# Designing a minibinder against holo-[acyl-carrier-protein] synthase

How does a small protein grip a surface where charged side chains sit beside greasy ones? Covering hydrocarbon is generally favorable, but every polar group that loses its water needs a new partner. That is the problem posed by this site on holo-[acyl-carrier-protein] synthase from Actinomycetes.

Target sequence: MILGLGVDLVFVPDFARQLEVPGTRFLEVFTGAERRAVERRVADRRVDSGGSAADHYAARWAAKEAFIKAWSVAIAGQAPPIAPSDVVWQEIEVYSDAWSRPLLRLHGAVAREVTRTLGPLSGSTGQKPGPADPKSGSTGQKPGPAEPNSGPADQESGSEFEIRIHLSMSHDGDAATATVIIEQV

The starting minibinder, 63 residues long: ERLLGPSVRRFYLYLFSQIPEEVLNDPRIREIYERLLRDGALTEEDAAYFMAFYNRWKERRRR

Folding the sequences together gives this model.
């Protein structure tokens, strides 16, 4: 079930000027890992440098904004648990899987309030679990689809769902955009 | 005079939220804040003025 959808569009020339404002701290909205990922993409000669650093930063900023909008939709009828001005932007982190597909990872207060308002996050989307289960979580545990022993045991719980966050990003010409879908599965 | 566009609005609101209200006594900073709330944008000159103010405040806290 789709709980929320958010989109953001960034005009990159204006965003690039923001990066040039004397004394700017705009890059502090990105994690160290996000900044290093952008630097690697810009430096990678095998990738046609498919854009400037500003394009890549703008897309990631759009992703964070799109997430906030998607979350606002998902909690429609409730006051924001974190006021938009109080969001710690590093807590909404863009990262990539082994195939360079963009993903969102949540941390801190954002992760806690998303879990409180919507439900438990999937392992790849949420903050790392405190009691890590790093080896067993990847043992190929996919319960067979709809098997009797997994289906009946879970149905009456009513809370065997998890929250998945989907991200897509693009930049082209003067635009960077991101779309976020929050899904209950 | 040139606007930075609406996409950076939340970034500046995030910075304003860190500053105690009693420190926000500069009339130009207050006007920048009010314009940001009303119009969702600020000029490059206002952004630079605010960043100089913010950076001075932030550095004093490190002492």
């Amino acid at each position: 079930m789709i709980l929320g959808l958010g989109v953001d569009l960034v005009f990159v020339p204006d965003f690039a000027r923001q990066l040039e404002v004397p004394g700017t701290r705009f890059l502090e909205v990105f994690t160290g890992a996000e900044r290093r990922a952008v630097e690697r993409r810009v430096a990678d000669r095998r990738v046609d440098s498919g854009g400037s650093a500003a394009d890549h930063y703008a897309a990631r900023w759009a992703a964070k904004e799109a997430f906030i909008k998607a979350w606002s939709v998902a909690i429609a009828g409730q006051a924001p648990p974190i006021a938009p001005s109080d969001v710690v932007w590093q807590e909404i982190e863009v990262y990539s899987d082994a195939w360079s597909r963009p993903l969102l990872r949540l941390h801190g207060a954002v992760a806690r309030e998303v879990t409180r308002t919507l439900g438990p996050l999937s392992g790849s989307t949420g903050q790392k679990p405190g009691p890590a289960d790093p080896k067993s979580g990847s043992t190929g545990q996919k319960p067979g689809p709809a098997e009797p022993n997994s289906g009946p045991a879970d149905q009456e719980s009513g809370s065997e769902f998890e929250i998945r966050i989907h991200l897509s990003m693009s930049h082209d010409g003067d635009a960077a955009t991101a779309t976020v879908i929050i899904e209950q599965v | 005079e040139r606007l930075l566009g609406p996409s950076v609005r939340r970034f500046y609101l995030y910075l304003f939220s860190q500053i105690p209200e009693e420190v926000l006594n500069d009339p130009r900073i207050r006007e920048i804040y009010e314009r940001l709330l009303r119009d969702g944008a600020l000029t490059e000159e206002d952004a630079a003025y605010f960043m100089a103010f913010y950076n001075r405040w932030k550095e004093r806290r490190r002492r």

The binder meets the target through its N-terminal loop and its first and third helices. Each trial mutates the running best, and its mutations carry forward only if it improves on that design. Nothing here is measured in a lab: structures and outcomes alike are computed predictions.

## Trial 1: p.Asn55Tyr

If p.Asn55Tyr were made, binding would be severely compromised, the prediction says. Asn55, on the binder's third helix, hydrogen-bonds to target Arg25 and to the backbone of target Gly23. With tyrosine, the binder has no reliably predicted placement on the target. A long aromatic side chain probably cannot reproduce the geometry of the compact amide.

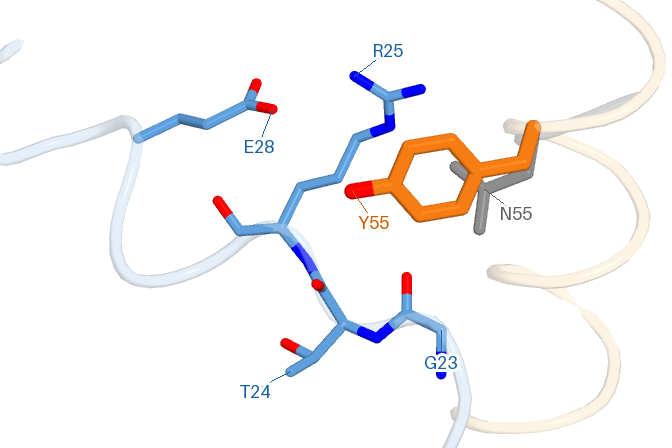
The p.Asn55Tyr variant laid onto the earlier design's pose, with the old side chain gray, the new one orange, and target Gly23, Thr24, Arg25 and Glu28 blue. Each close-up shows one of several predicted models, with close polar atoms joined by dashes; the text counts only contacts that most of the models share.

## Trial 2: p.Arg2Ile

For predicted binding, p.Arg2Ile is detrimental. Arg2, in the binder's loop, rests against target Arg17 despite their shared positive charge. Isoleucine keeps the packing and removes the apparent repulsion, so the contacts do not explain the loss.

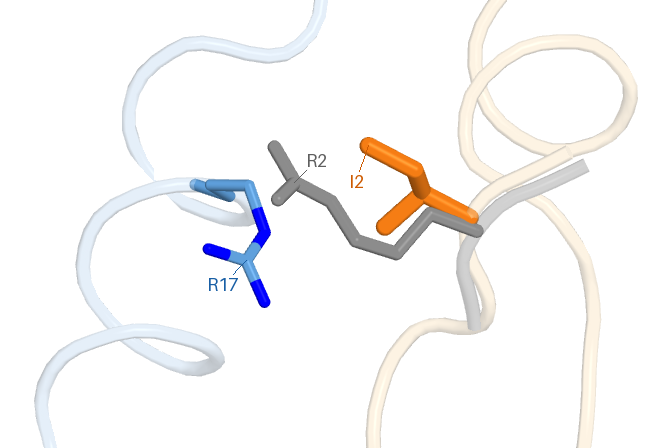
Binder p.Arg2Ile beside target Arg17.

## Trial 3: p.Lys58Glu

Once p.Lys58Glu is introduced, the design is expected to become a weaker binder. Lys58, on the third helix, only grazes target Arg25, whereas glutamate forms a salt bridge with it. Binder Val8 also gains contact with target Phe15, but binder Arg2 and Glu44 both stop packing against target Arg17. Those distant losses may outweigh the new charge pair.

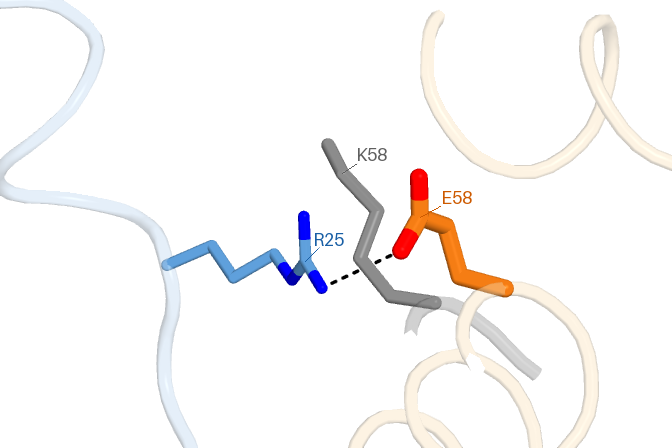
Binder p.Lys58Glu with target Arg25.

## Trial 4: p.Tyr12Leu

As modelled, the p.Tyr12Leu variant looks like a far worse binder than the running best. Tyr12, on the first helix, lies against target Gln18 and hydrogen-bonds to it. With leucine, no dependable arrangement of the complex emerges. Leucine has neither a flat ring nor a polar group, and the target's amide plausibly favors a partner with both.

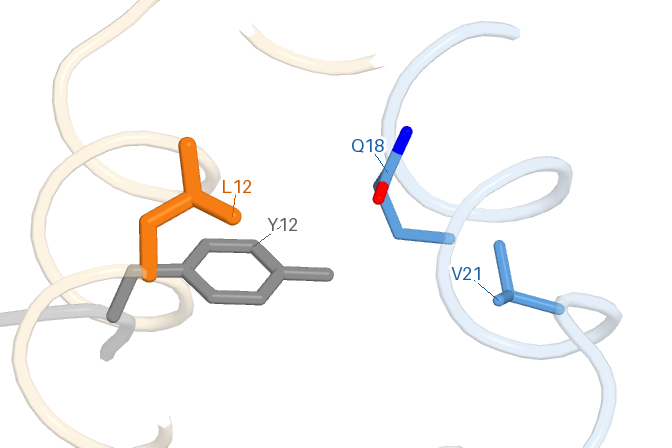
Binder p.Tyr12Leu near target Gln18 and Val21.

## Trial 5: p.Phe11Tyr and p.Glu44Tyr

For p.Phe11Tyr with p.Glu44Tyr, the computed call is better. On the binder's first helix, Phe11 sits among target Arg25, Phe26, Val29 and Trp61. Tyrosine gives up Arg25, keeps the hydrophobic neighbors and adds a hydrogen bond to the Phe26 backbone.

On the third helix, Glu44 forms a salt bridge with target Arg17. Tyrosine loses that bridge but spreads across target Arg17, Glu20, Val21 and Pro22, hydrogen-bonding to the Glu20 backbone. Meanwhile, binder Arg2 leaves target Arg17 for a salt bridge with Asp14, and binder Val8 meets target Phe15.

Each tyrosine combines packing with a backbone hydrogen bond, a plausible source of the gain, though neither can be credited alone. Both join the running best.

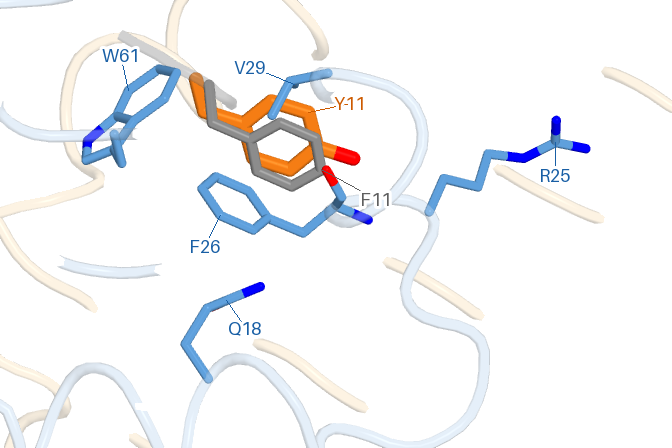
Binder p.Phe11Tyr among target Gln18, Arg25, Phe26, Val29 and Trp61.

## Trial 6: p.Tyr12Trp and p.Asn55Asp

With p.Tyr12Trp and p.Asn55Asp in place, the binder is predicted to underperform the running best by a wide margin. Trp12 preserves tyrosine's packing and hydrogen bond with target Gln18, and binder Leu4 gains contact with target Val21. Asp55 turns the hydrogen bond with target Arg25 into a salt bridge but loses the bond to the target's Gly23 backbone.

Unlike asparagine, a charged aspartate side chain cannot donate a hydrogen bond, which could explain the drop. The bulkier tryptophan may also contribute.

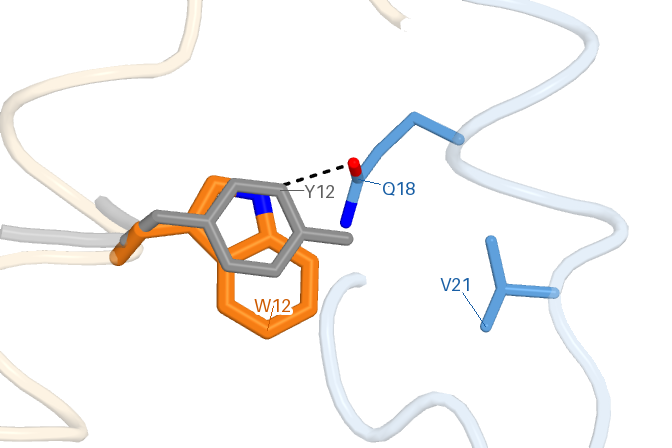
Binder p.Tyr12Trp beside target Gln18 and Val21.

## Trial 7: p.Tyr14Arg

If p.Tyr14Arg were made, predicted binding would be essentially untouched. Tyr14, on the first helix, leans on target Ser85. Arginine does too, and adds a hydrogen bond to the backbone of target Val87, while binder Arg2 loses its salt bridge with target Asp14. These changes may cancel, or both may be minor. Tyr14 stays.

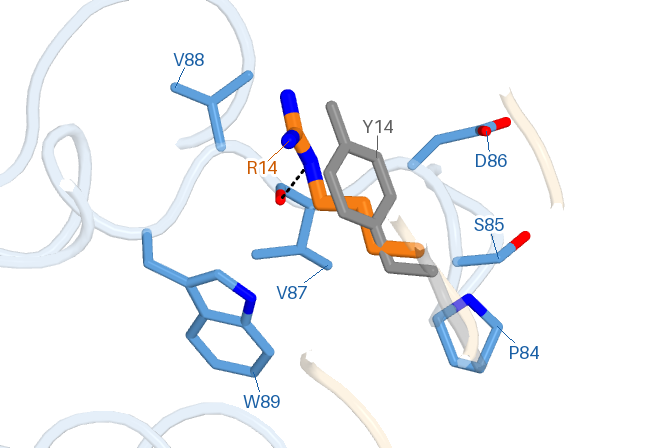
Binder p.Tyr14Arg along the target stretch from Pro84 to Trp89.

## Trial 8: p.Tyr54Trp

For modelled binding, p.Tyr54Trp is neutral. Tyr54, on the third helix, rests on target Arg25, which the larger tryptophan only brushes. Binder Leu4 picks up target Val21, and binder Arg2 loses its bridge to target Asp14. Close packing at position 54 seems dispensable, but without a gain the tyrosine remains.

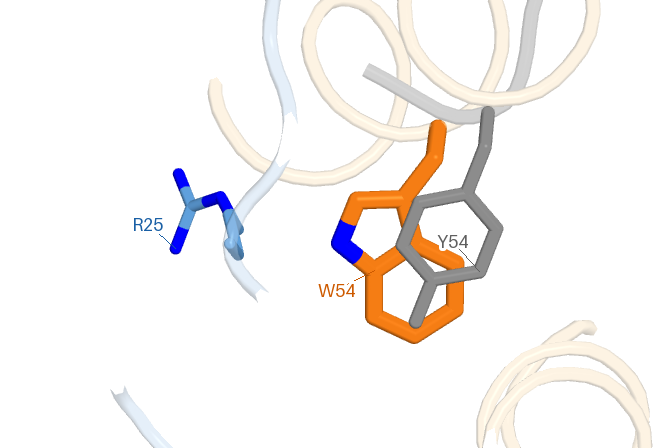
Binder p.Tyr54Trp next to target Arg25.

## Trial 9: p.Arg62Tyr

Once p.Arg62Tyr is introduced, the binder is expected to be neither tighter nor weaker. Position 62 lies at the far end of the third helix, where neither side chain makes lasting contact with the target. That is probably why exchanging a charge for a ring matters little, and Arg62 is retained.

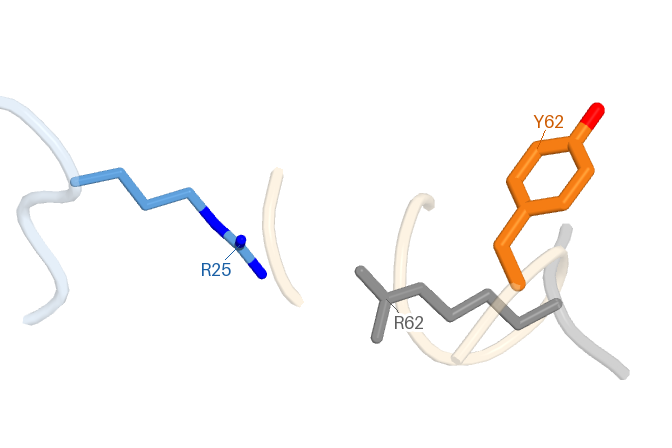
Binder p.Arg62Tyr, shown with target Arg25.

## Trial 10: p.Ala48Leu

In the prediction, the p.Ala48Leu variant looks like a worse binder than the running best. Both side chains touch target Pro22 from the third helix. With leucine, however, binder Tyr44 loses its hydrogen bond to the target's Glu20 backbone, binder Tyr14 leaves target Ser85, and binder Arg2 loses its bridge to target Asp14. Extra bulk where a methyl group already reaches the target may nudge the whole binder out of position.

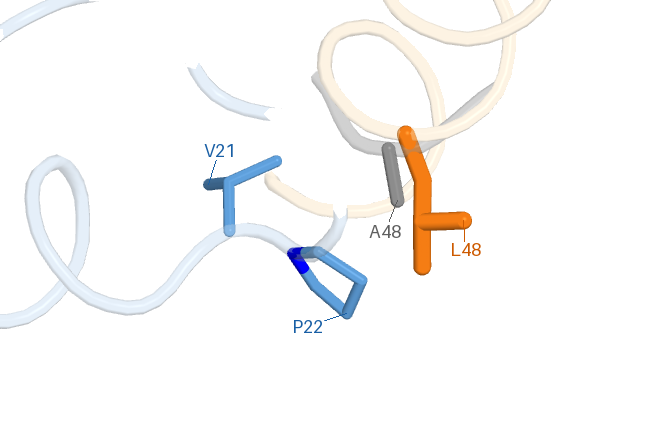
Binder p.Ala48Leu facing target Val21 and Pro22.

## Trial 11: p.Ser17Tyr

The computed call on p.Ser17Tyr is better. Ser17, on the first helix, scarcely reaches target Ser85, while tyrosine lies against both that residue and Pro84. Binder Arg10 also gains packing with target Ile68, and binder Gln18 with target Ser85. The larger side chain probably covers surface that serine leaves open, including the nonpolar proline ring. Tyr17 enters the running best.

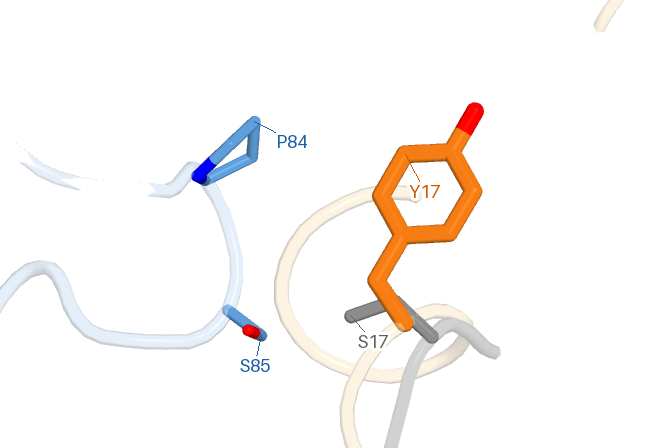
Binder p.Ser17Tyr with target Pro84 and Ser85.

## Trial 12: p.Leu4Tyr and p.Ser7Tyr

With p.Leu4Tyr and p.Ser7Tyr in place, the modelled binder falls far short of the running best. In the binder's loop, Leu4 nestles against target Arg17 and Gln18, whereas Tyr4 merely skims target Asp14. Ser7 touches target Val10 and uses its own backbone to hydrogen-bond to target Trp61. Tyr7 instead packs against target Phe15 and Trp61 and bonds to the Phe15 backbone.

The recently gained contacts with target Ile68 and Ser85, from binder Arg10 and Gln18, also disappear. The rings may force the loop to rearrange, though their effects cannot be separated.

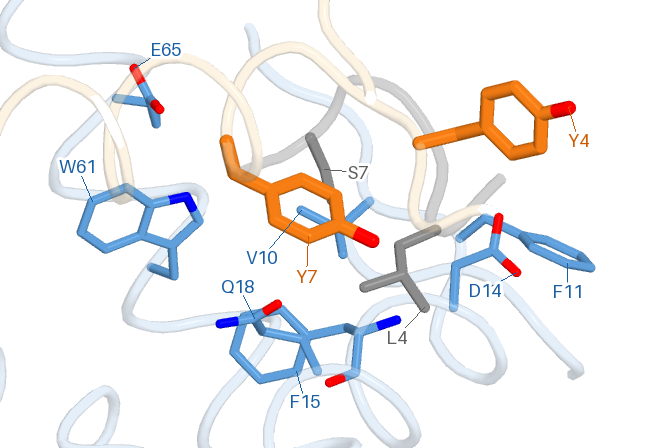
Binder p.Leu4Tyr and p.Ser7Tyr amid target residues including Val10, Asp14, Phe15, Gln18 and Trp61.

## Trial 13: p.Tyr17Leu

If p.Tyr17Leu were made, binding would be expected to stay about the same. Leucine keeps tyrosine's contact with target Pro84 but not Ser85. Binder Tyr14 shifts from target Ser85 to Pro84 and Val87, and binder Leu4 loses target Gln18. Taken together, serine, tyrosine and leucine suggest that reaching the proline matters more than being aromatic. The running best keeps Tyr17.

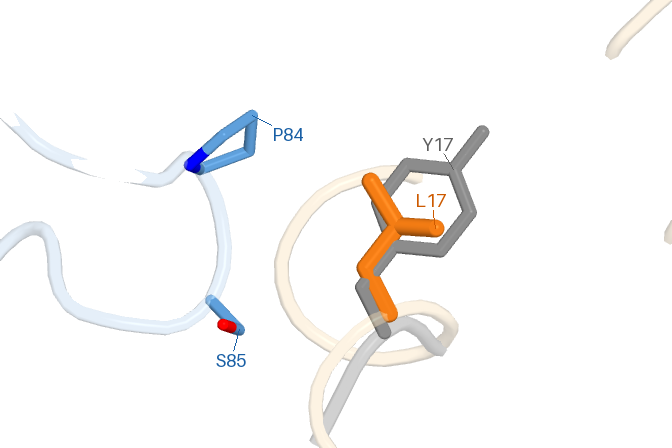
Binder p.Tyr17Leu beside target Pro84 and Ser85.

## Trial 14: p.Leu3Met and p.Gly5Gln

For predicted binding, p.Leu3Met with p.Gly5Gln is detrimental. Both original loop residues only graze target Asp14, as does Met3. Gln5 reaches target Val10, Phe11 and Asp14 and hydrogen-bonds to that phenylalanine's backbone. Yet binder Leu4 loses target Arg17, and binder Ser7 loses target Val10. Glycine may permit a loop shape that glutamine disfavors, although this trial isolates neither mutation.

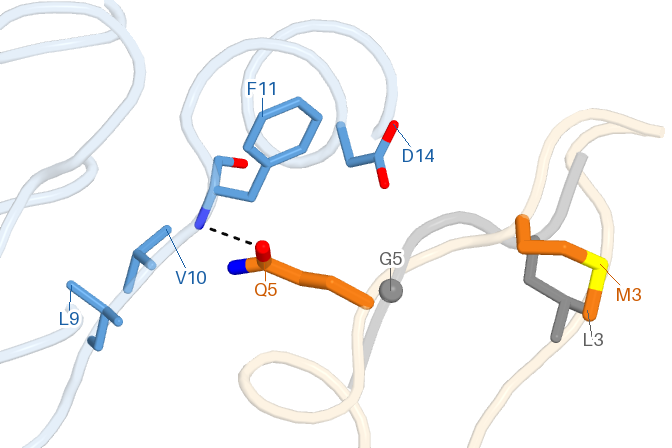
Binder p.Leu3Met and p.Gly5Gln near target Leu9, Val10, Phe11 and Asp14.

## Trial 15: p.Leu3Met and p.Lys58Arg

Once p.Leu3Met and p.Lys58Arg are introduced, the design is predicted to become a tighter binder. Where Leu3 only brushes target Asp14, Met3 hydrogen-bonds through its backbone to target Arg17. Binder Arg2 now packs against that arginine too, and binder Leu4 against target Val21. On the third helix, Arg58 replaces lysine's glancing contact with a positive charge close to target Arg25, hardly an obvious benefit.

A better-seated loop may explain the gain, but methionine also appears in the preceding, unfavorable pair and cannot take sole credit. Both mutations carry forward.

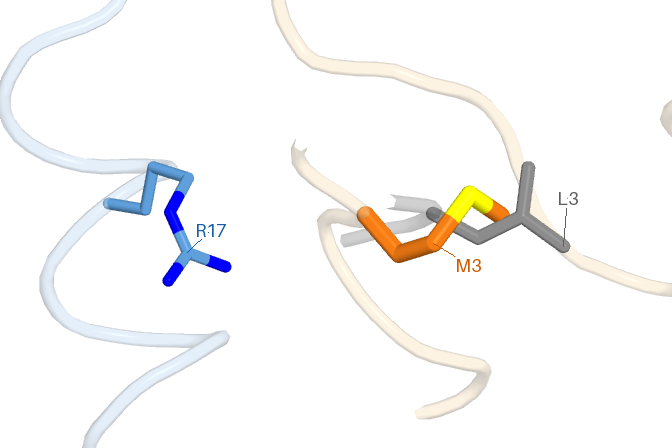
Binder p.Leu3Met with target Arg17.

## Trial 16: p.Leu4Phe and p.Arg58Leu

As computed, the variant with p.Leu4Phe and p.Arg58Leu looks like a worse binder than the running best. Phe4 keeps leucine's contacts with target Arg17, Gln18 and Val21 and adds Asp14, while binder Val8 gains target Phe26. Leu58 removes the like charge beside target Arg25 and hardly touches it. However, target Arg17 loses both the packing of binder Arg2 and the backbone hydrogen bond from binder Met3. The ring may unsettle the loop, but either mutation could be responsible.

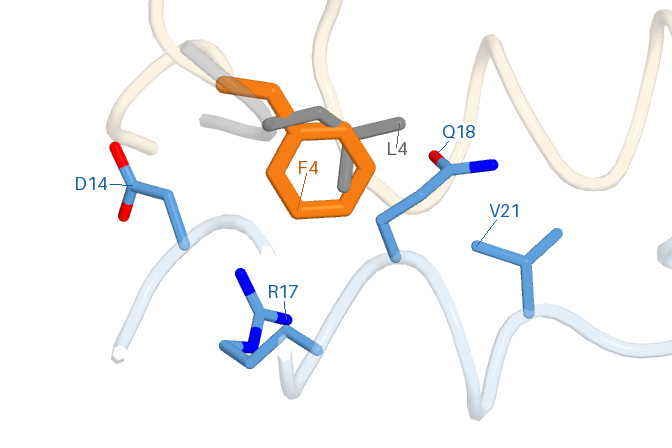
Binder p.Leu4Phe among target Asp14, Arg17, Gln18 and Val21.

## The design with p.Leu3Met, p.Phe11Tyr, p.Ser17Tyr, p.Glu44Tyr and p.Lys58Arg

The overall best comes from trial 15. Its interface is confidently modelled, and its predicted binding is far better than the starting design's.

Final sequence: ERMLGPSVRRYYLYLFYQIPEEVLNDPRIREIYERLLRDGALTYEDAAYFMAFYNRWRERRRR

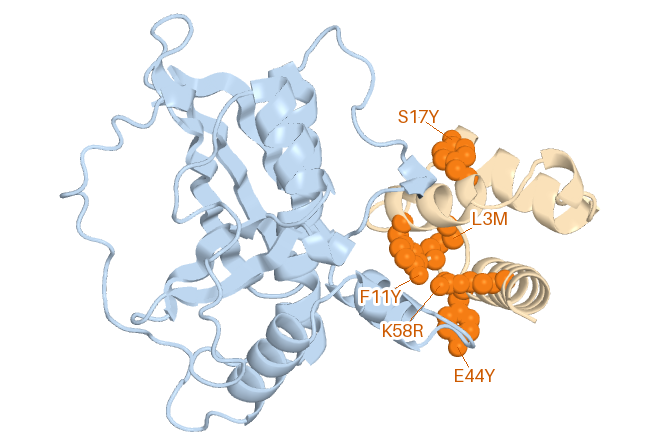
The whole final complex, with the target pale blue, the binder pale orange and the side chains that differ from the start as orange spheres.

## What this target wants

The predictions favor side chains that combine packing with hydrogen bonding. On the binder's first helix, that means Tyr11 against target Phe26, Val29 and Trp61, and Tyr12 against target Gln18. Binder Arg10 supplies a salt bridge to target Glu65, though it is never varied. Position 17 wants enough nonpolar reach to meet target Pro84, which tyrosine and leucine both provide.

On the third helix, the favored set is Tyr44 across target Arg17, Glu20, Val21 and Pro22, a small Ala48 against that proline, and Asn55 linking the target's Gly23 backbone and Arg25. Position 58 fares best in designs with a positive residue, while positions 54 and 62 tolerate the swaps tried.

In the binder's loop, the predictions favor keeping Arg2, Leu4, Gly5 and Ser7, with the Met3 backbone bonded to target Arg17. They argue against crowding this loop with rings, enlarging Ala48, putting leucine at position 12 or replacing Asn55. They also discourage chasing target Arg25 with an acidic residue: both variants that gain that salt bridge lose other contacts and are predicted to bind more weakly.